The target was DnaA, the chromosomal replication initiator protein, from Gammaproteobacteria: MSLSLWQQCLARLQDELPATEFSMWIRPLQAELSDNTLALYAPNRFVLDWVRDKYLNNINGLLNDFCGADARSCVLRWVLSQPARCRKER

The starting design was a 91-residue minibinder: NSNAGAAAAARRLFSREDLRSAIRNFMKVMRDPDVSEEDKRQAREVFRRVAKFFDPKELREVFREQIAETDDSEEVKRAVADVIEEVAREQ

Here is the predicted structure of the unmutated complex.
Amino acid sequence: MSLSLWQQCLARLQDELPATEFSMWIRPLQAELSDNTLALYAPNRFVLDWVRDKYLNNINGLLNDFCGADARSCVLRWVLSQPARCRKER
Amino acid sequence: NSNAGAAAAARRLFSREDLRSAIRNFMKVMRDPDVSEEDKRQAREVFRRVAKFFDPKELREVFREQIAETDDSEEVKRAVADVIEEVAREQ
């Protein structure tokens, strides 16, 4: 219960993926959970397109596993930009 | 030379199809006028890191394959070629 949904996904991906792959593509992602939507923030379009092409199914599978265990239906959303440092206020 | 061992590990991490996808995605970023210069710079850096895992000969071969399948402008093609030649020169 102390880990966020994204932290649980990160732990599983770190265990399943080669360390270099995880560090280059997954760790740079930032996450925000709102309601049942997990928003993944990529630092640029190249990273966003690459991660979505290579890891979408893996990440969706993990969301279904973890959200199903909590009786929730979570949706994945991809966002271009950094959530905390470069974003303007709402 | 230790490059043979590192190249073998890099090929398991990044396949020829991954290189093809990286080139295609980089070209997509470079041709998009709505992408900021900072984002283009970051994409160039990421592409350069991927390119270093491949032999210069393979880089040029895959690049030629990709430009034969697309109608991108010469400006976009040159942007990719510049990174490939930069990496080749540093090896």
């Amino acid at each position: 219960m102390s880990l966020s949904l994204w932290q649980q996904c990160l732990a599983r991906l770190q265990d399943e993926l080669p360390a270099t792959e995880f560090s280059m593509w997954i760790r740079p992602l930032q996450a925000e959970l709102s309601d049942n939507t997990l928003a993944l923030y990529a630092p640029n379009r190249f990273v966003l397109d690459w991660v979505r092409d290579k890891y979408l199914n893996n990440i969706n599978g993990l969301l279904n596993d973890f959200c199903g265990a909590d009786a929730r239906s979570c949706v994945l959303r991809w966002v271009l930009s950094q959530p905390a440092r470069c974003r303007k206020e709402r | 030379n230790s490059n043979a061992g590192a190249a073998a590990a890099a090929r398991r991490l990044f396949s020829r199809e991954d290189l093809r996808s990286a080139i295609r995605n980089f070209m997509k970023v470079m041709r998009d006028p709505d992408v900021s210069e900072e984002d283009k710079r970051q994409a160039r850096e990421v592409f350069r890191r991927v390119a270093k895992f491949f032999d210069p000969k393979e880089l040029r071969e895959v690049f030629r394959e990709q430009i034969a399948e697309t109608d991108d402008s010469e400006e976009v093609k040159r942007a990719v070629a510049d990174v490939i030649e930069e990496v080749a020169r540093e090896q």

The site on DnaA included helical residues Thr20, Glu21, Met24 and Trp25, and a second helical set: Arg45, Phe46, Val47, Asp49, Trp50, Asp53 and Lys54. Loops contributed Pro18, Pro43, Asn44, Leu80 and Gln82. It thus offered aromatic surfaces alongside charges of both signs.

Every structure and outcome here was computed, and none has been tested in the laboratory. Each variant was compared with the best design up to that point, which we will call the reference. At first that was the starting design, which had no reliable position on the target.

We began with three binder mutations: Asp18Pro and Lys28Arg in helix 2, and Asp32Leu in the following loop. Predicted binding was reduced. Proline can disturb a helix, and two negative charges were gone, but neither design docked convincingly, so no contact could be blamed.

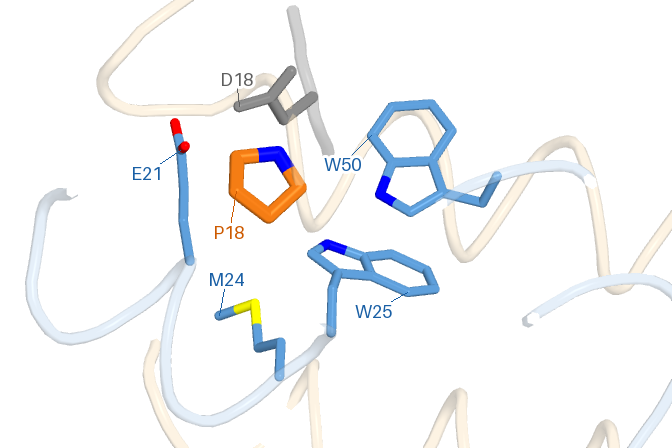
Asp18Pro near target Glu21, Met24, Trp25 and Trp50, with the old binder laid onto the new pose, the old side chain gray, the new one orange and target residues blue. In every panel, a dashed line is a polar contact in that particular model; a bond that most other predictions lack is treated as absent in the text.

Asp18Ala, Ala22Ser and Val29Ala, all in helix 2, together reduced predicted binding. They removed a charge, added a hydroxyl and trimmed a hydrophobic side chain. The binder's placement stayed uncertain, and their effects could not be separated.

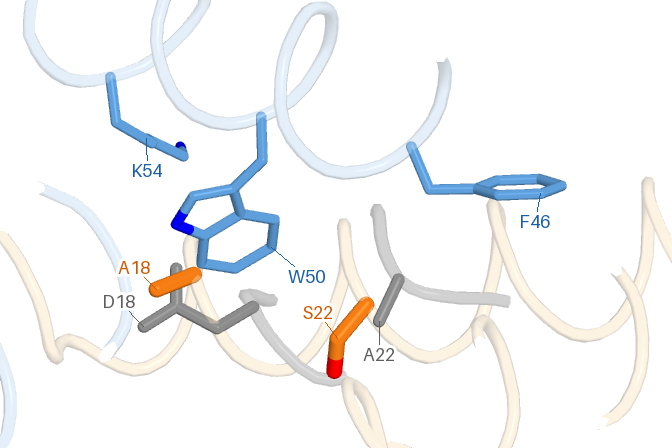
Asp18Ala and Ala22Ser, with target Phe46, Trp50 and Lys54.

With Asp18Leu alone, predicted binding was reduced. There was still no dependable interface to inspect, but this single mutation suggested that a hydrophobic side chain was a poor substitute for the aspartate.

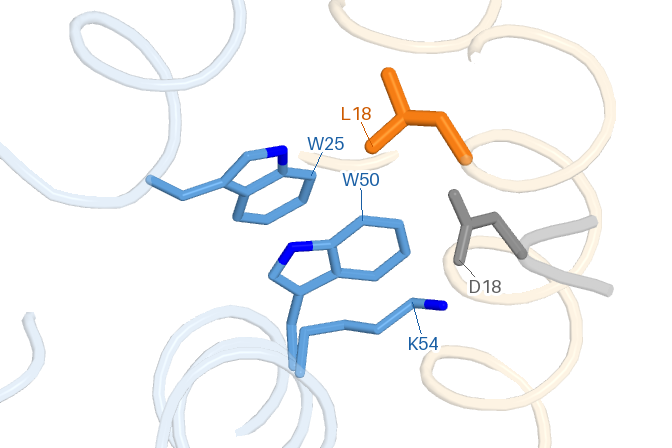
Asp18Leu beside target Trp25, Trp50 and Lys54.

Moving to helix 3, Asp39Trp reduced predicted binding. A large aromatic ring offers more surface to bury than a short acid, yet the binder found no settled position, and the cause remained unclear.

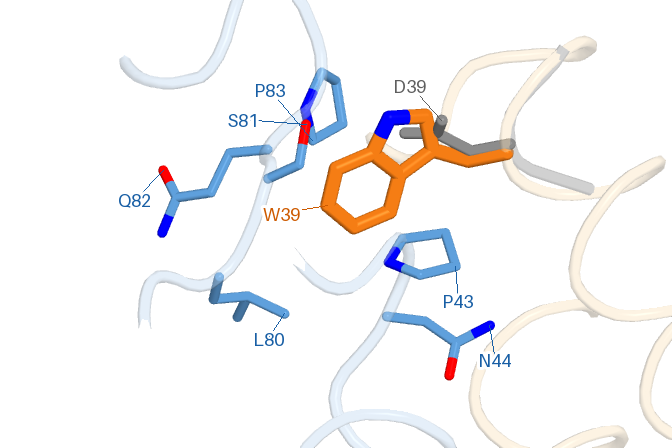
Asp39Trp near target Pro43, Asn44, Leu80, Ser81, Gln82 and Pro83, with the old binder laid onto the new pose.

One variant combined Ala22Ile and Lys28Ala in helix 2 with Phe47Trp in helix 3, and its predicted binding was reduced. Enlarging two nonpolar side chains and removing a charge produced no trustworthy complex in which to judge them individually.

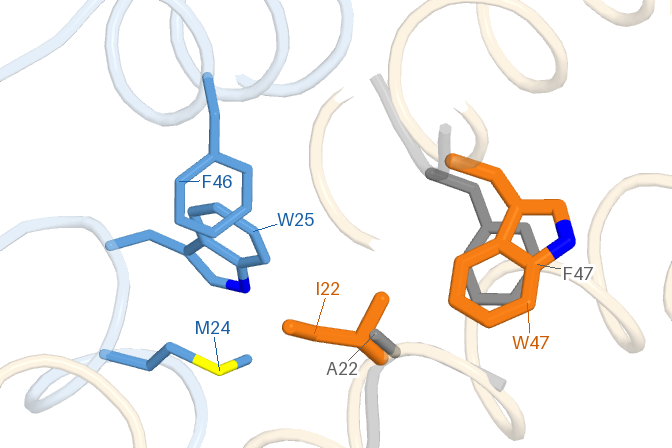
Ala22Ile and Phe47Trp near target Met24, Trp25 and Phe46, with the old binder laid onto the new pose.

Val46Gln, in helix 3, left predicted binding essentially unchanged. With valine or with the longer, polar glutamine, the binder's position was unresolved, so the tie said little about this residue. The starting design remained the reference.

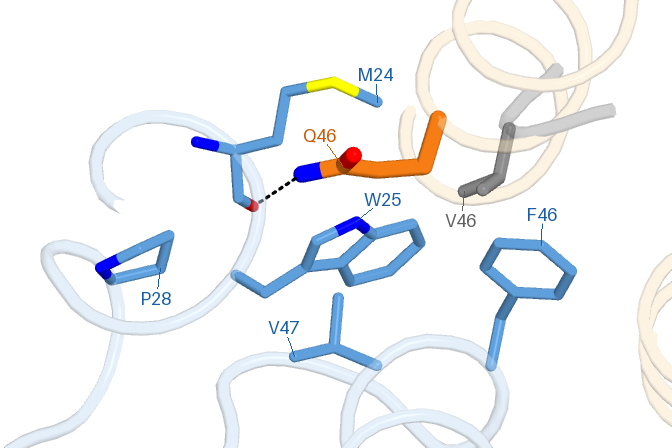
Val46Gln with target Met24, Trp25, Pro28, Phe46 and Val47.

Ala43Ser, also in helix 3, greatly improved predicted binding. The binder now took up a well-defined position, with Ser43 lying against target Phe46 and hydrogen bonding to its backbone. Serine adds only a hydroxyl to alanine, so it could plausibly supply a polar anchor while letting the helix sit close. This variant became the reference.

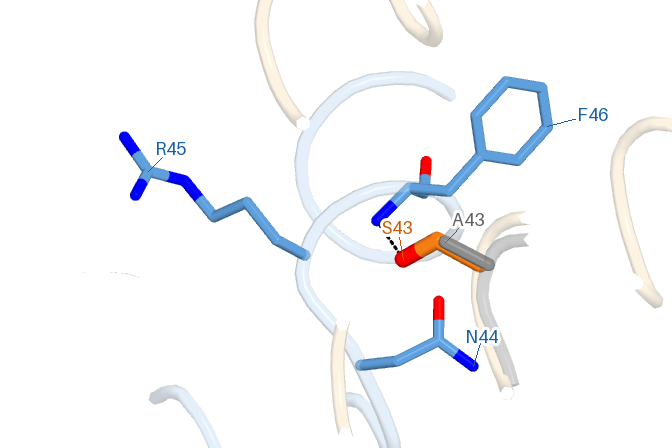
Ala43Ser beside target Asn44, Arg45 and Phe46.

On that background, Ser21Asn in helix 2 reduced predicted binding. The serine had hydrogen bonded to target Lys54, whereas the asparagine kept no consistent contact with DnaA. Losing that bond without a replacement was the likely cost.

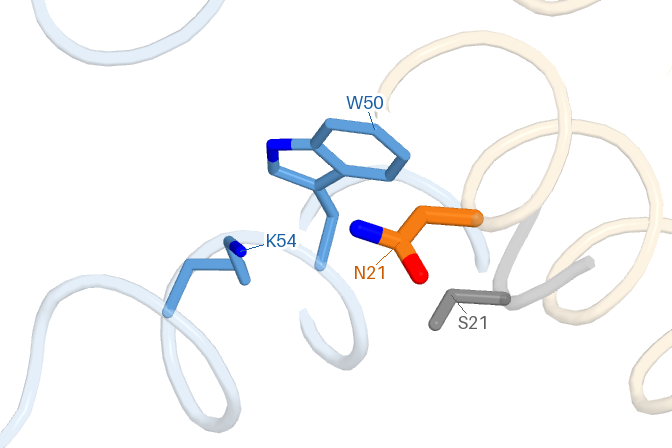
Ser21Asn with target Trp50 and Lys54.

Predicted binding was sharply reduced by Asp18Ile. In the reference, this helix 2 aspartate rested against target Trp50 and formed a salt bridge with target Lys54. Isoleucine cannot pair with a lysine's charge, and the defined binding position was lost. A need for the acid here would also fit the earlier results with proline, alanine and leucine, though those lacked reliable structures.

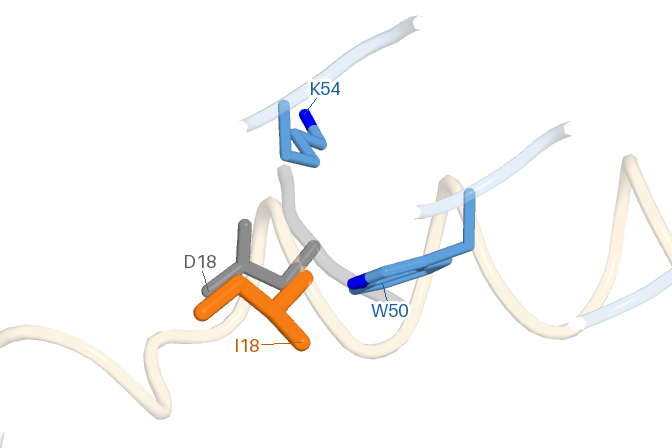
Asp18Ile next to target Trp50 and Lys54.

Arg49Phe, in helix 3, strongly reduced predicted binding. The arginine had lain against target Met24, and with phenylalanine the complex became uncertain. A flexible chain with a charged tip may have suited this spot better than a rigid ring, although that one contact hardly explained so large an effect.

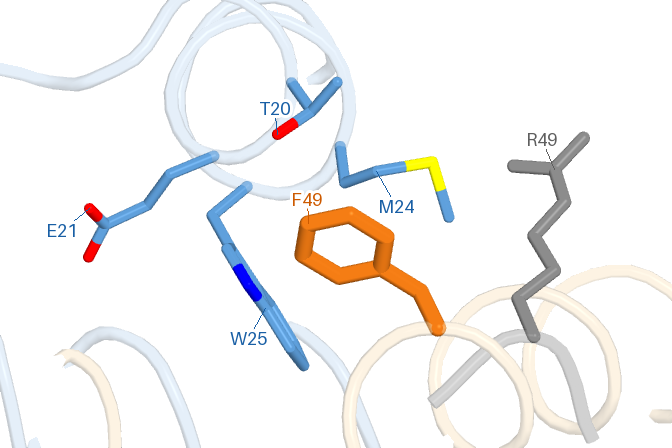
Arg49Phe with target Thr20, Glu21, Met24 and Trp25.

When helix 3 carried Gln42Ala, predicted binding was greatly reduced. Glutamine had packed against target Asn44, but so did the alanine. The shorter side chain presumably covered less of that loop, but the contacts themselves did not account for the drop.

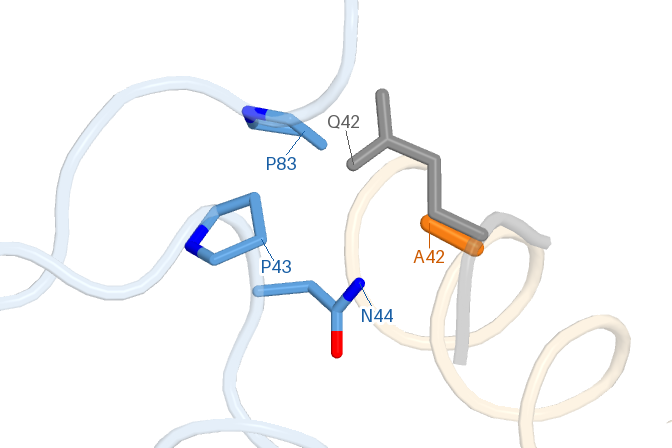
Gln42Ala near target Pro43, Asn44 and Pro83.

Lys28His, in helix 2, reduced predicted binding by a wide margin. The lysine had only grazed target Asp49, yet with histidine the binder no longer docked reliably. Perhaps its positive charge helped near that acid. That was a tentative reading, since the earlier variant with arginine here had also lost ground, albeit with two other mutations.

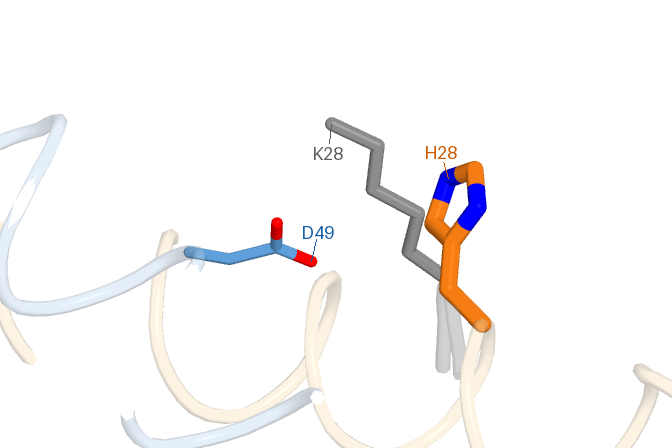
Lys28His and target Asp49.

We then came to Ser21Asn and Asn25Ile in helix 2, combined with Ala51Leu in helix 3. Predicted binding was improved. Asn25 had touched target Phe46 and hydrogen bonded to target Asp53; Ile25 gave up that bond and nestled against target Phe46, Asp49 and Trp50. Asn21 lost the serine's bond to target Lys54, only brushing that residue, Trp50 and Asp53. Position 51 had no lasting target contact before or after, while binder Phe14 gained one with target Trp25.

Since Ser21Asn alone had been unfavorable, hydrophobic packing of Ile25 against two aromatic rings was an attractive explanation. No variant isolated it, however, and Leu51 could have acted through the binder's own fold. All three mutations were carried into the new reference.

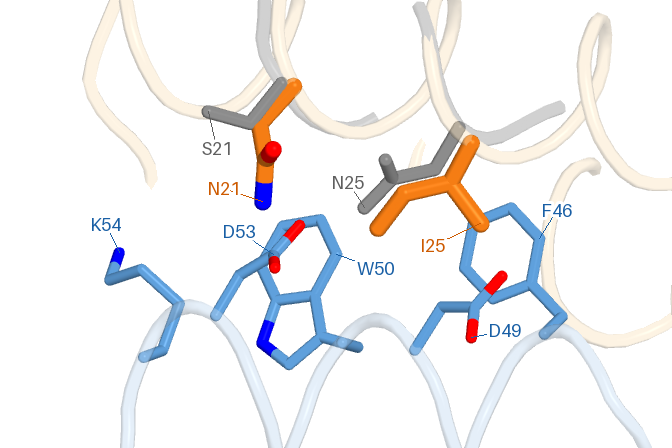
Asn25Ile and Ser21Asn with target Phe46, Asp49, Trp50, Asp53 and Lys54.

Ser43Leu left predicted binding much reduced. The serine's hydrogen bond to the backbone of target Phe46 disappeared, along with any dependable placement of the binder. Leucine is bulkier and lacks a hydroxyl. Taken with the original alanine, it suggested that small size alone was insufficient and that extra hydrophobic surface could not replace the bond.

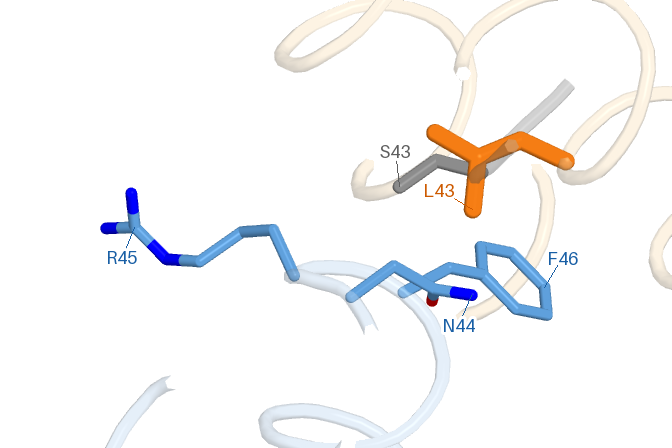
Ser43Leu beside target Asn44, Arg45 and Phe46.

For Val29Ala in helix 2, predicted binding was about the same. Valine had packed against target Arg45, which alanine scarcely reached, while binder Asp39 picked up a hydrogen bond to target Gln82. Either the valine contributed little or the new bond made up for it. The reference kept Val29.

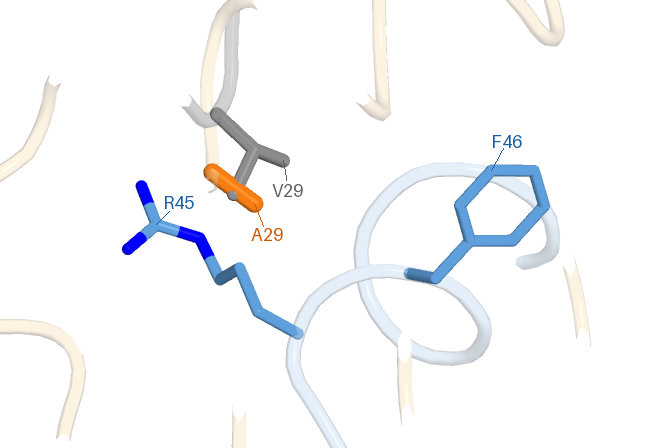
Val29Ala with target Arg45 and Phe46.

Phe14Met, in the loop before helix 2, made no appreciable difference to predicted binding. Phenylalanine had touched target Met24, Trp25 and Trp50. Methionine kept both tryptophans but lost Met24, and binder Leu13 slipped away from target Thr20. A long nonpolar side chain seemed sufficient, even without a ring. The mutation was not adopted.

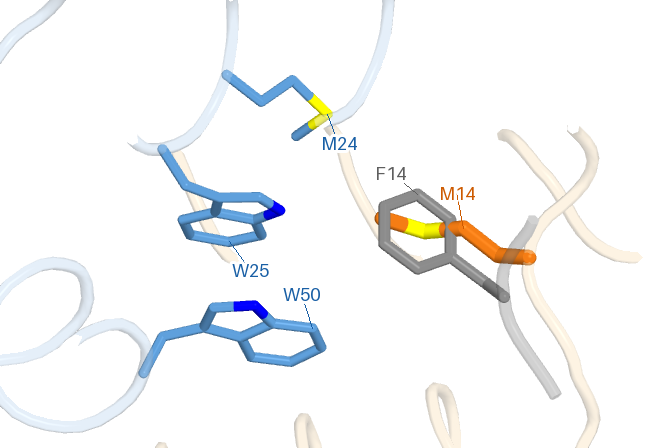
Phe14Met among target Met24, Trp25 and Trp50.

Predicted binding was also effectively unchanged with Asn21Arg. Where asparagine had made only glancing contacts, arginine packed against target Trp50, Asp53 and Lys54 and formed a salt bridge with Asp53. It also brought its positive charge close to that of Lys54, and binder Ala22 lost touch with target Trp50. The gains and costs may have cancelled, and Asn21 stayed.

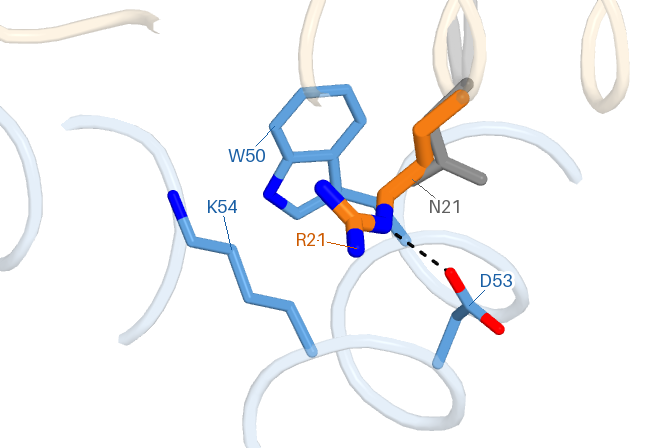
Asn21Arg with target Trp50, Asp53 and Lys54.

With Phe26Met in helix 2, predicted binding held roughly steady. Both side chains lay against target Phe46, though binder Ala22 again lost its contact with target Trp50. Methionine apparently supplied adequate nonpolar surface, but with no clear gain the reference stood.

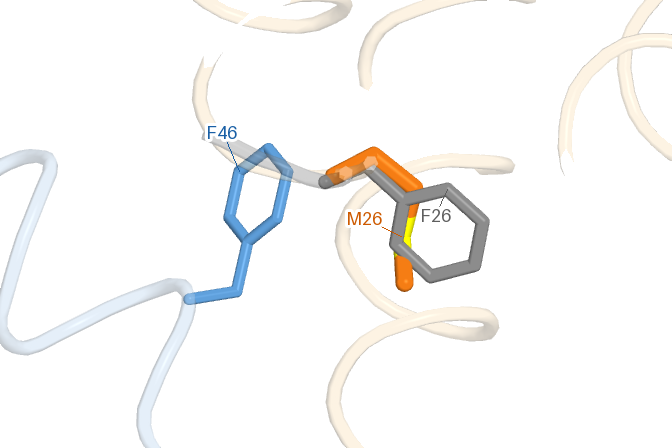
Phe26Met beside target Phe46.

Phe14Val and Asp32Tyr in the loops, together with Ala22Val in helix 2, greatly reduced predicted binding. Val14 kept none of the phenylalanine's contacts with target Met24, Trp25 and Trp50. Tyr32 lay against target Arg45 but could not reproduce the aspartate's salt bridge, while Val22 touched target Trp50 as alanine had. Elsewhere, binder Ile25 gained a contact with target Asp53, but binder Leu13 and Asp18 lost theirs with target Thr20 and Trp50, respectively. The shortened side chain at 14 and the missing charge pair were both plausible causes, though neither was tested alone.

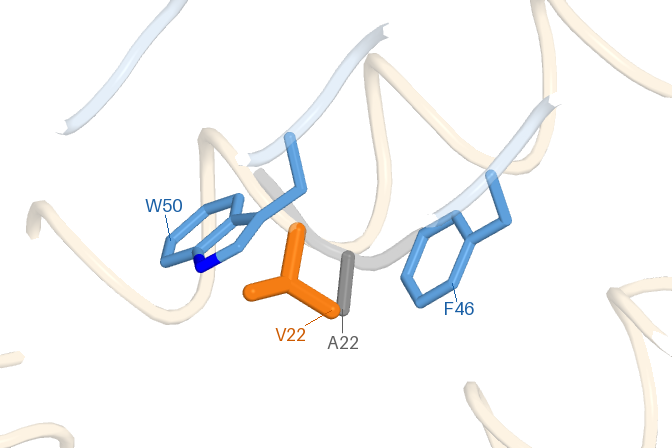
Ala22Val with target Phe46 and Trp50.

The best design overall carried Ser21Asn, Asn25Ile, Ala43Ser and Ala51Leu. Its predicted binding was greatly improved over the start, and its modelled interface was well defined: NSNAGAAAAARRLFSREDLRNAIRIFMKVMRDPDVSEEDKRQSREVFRRVLKFFDPKELREVFREQIAETDDSEEVKRAVADVIEEVAREQ

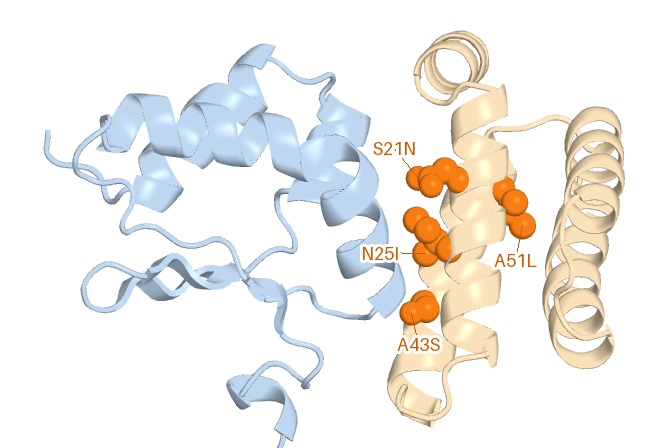
The whole final complex, with the target pale blue, the binder pale orange and side chains that differ from the start as orange spheres.

So what did the predictions favor against DnaA? The clearest preference was for serine at binder position 43, hydrogen bonded to the backbone of target Phe46. Around it, they favored nonpolar cover for the target's aromatic residues. Binder Ile25, Phe26, Val46 and Phe47 gathered around target Phe46, binder Phe14, Val46 and Val50 met target Trp25, and binder Phe14, Ala22 and Ile25 met target Trp50. Methionine served about as well as phenylalanine at binder positions 14 and 26. Binder Leu13 and Phe53 extended the interface toward target Thr20, though neither was mutated.

The predictions also favored keeping the binder's polar residues: Asp18 paired with target Lys54, Gln42 against target Asn44 and, less certainly, Asp32 paired with target Arg45 and Asp39 bonded to that arginine's backbone. Binder Lys28 and Arg49 mattered more than their modest contacts suggested, whereas position 29 tolerated alanine and position 21 accepted arginine in place of asparagine.

What the predictions argued against in the binder was a hydrophobic replacement at 18 or 43, alanine at 42, histidine at 28, phenylalanine at 49 and, possibly, a short side chain at 14. They favored hydrophobic packing on the target's rings with the surrounding hydrogen bonds and charge pairs largely preserved.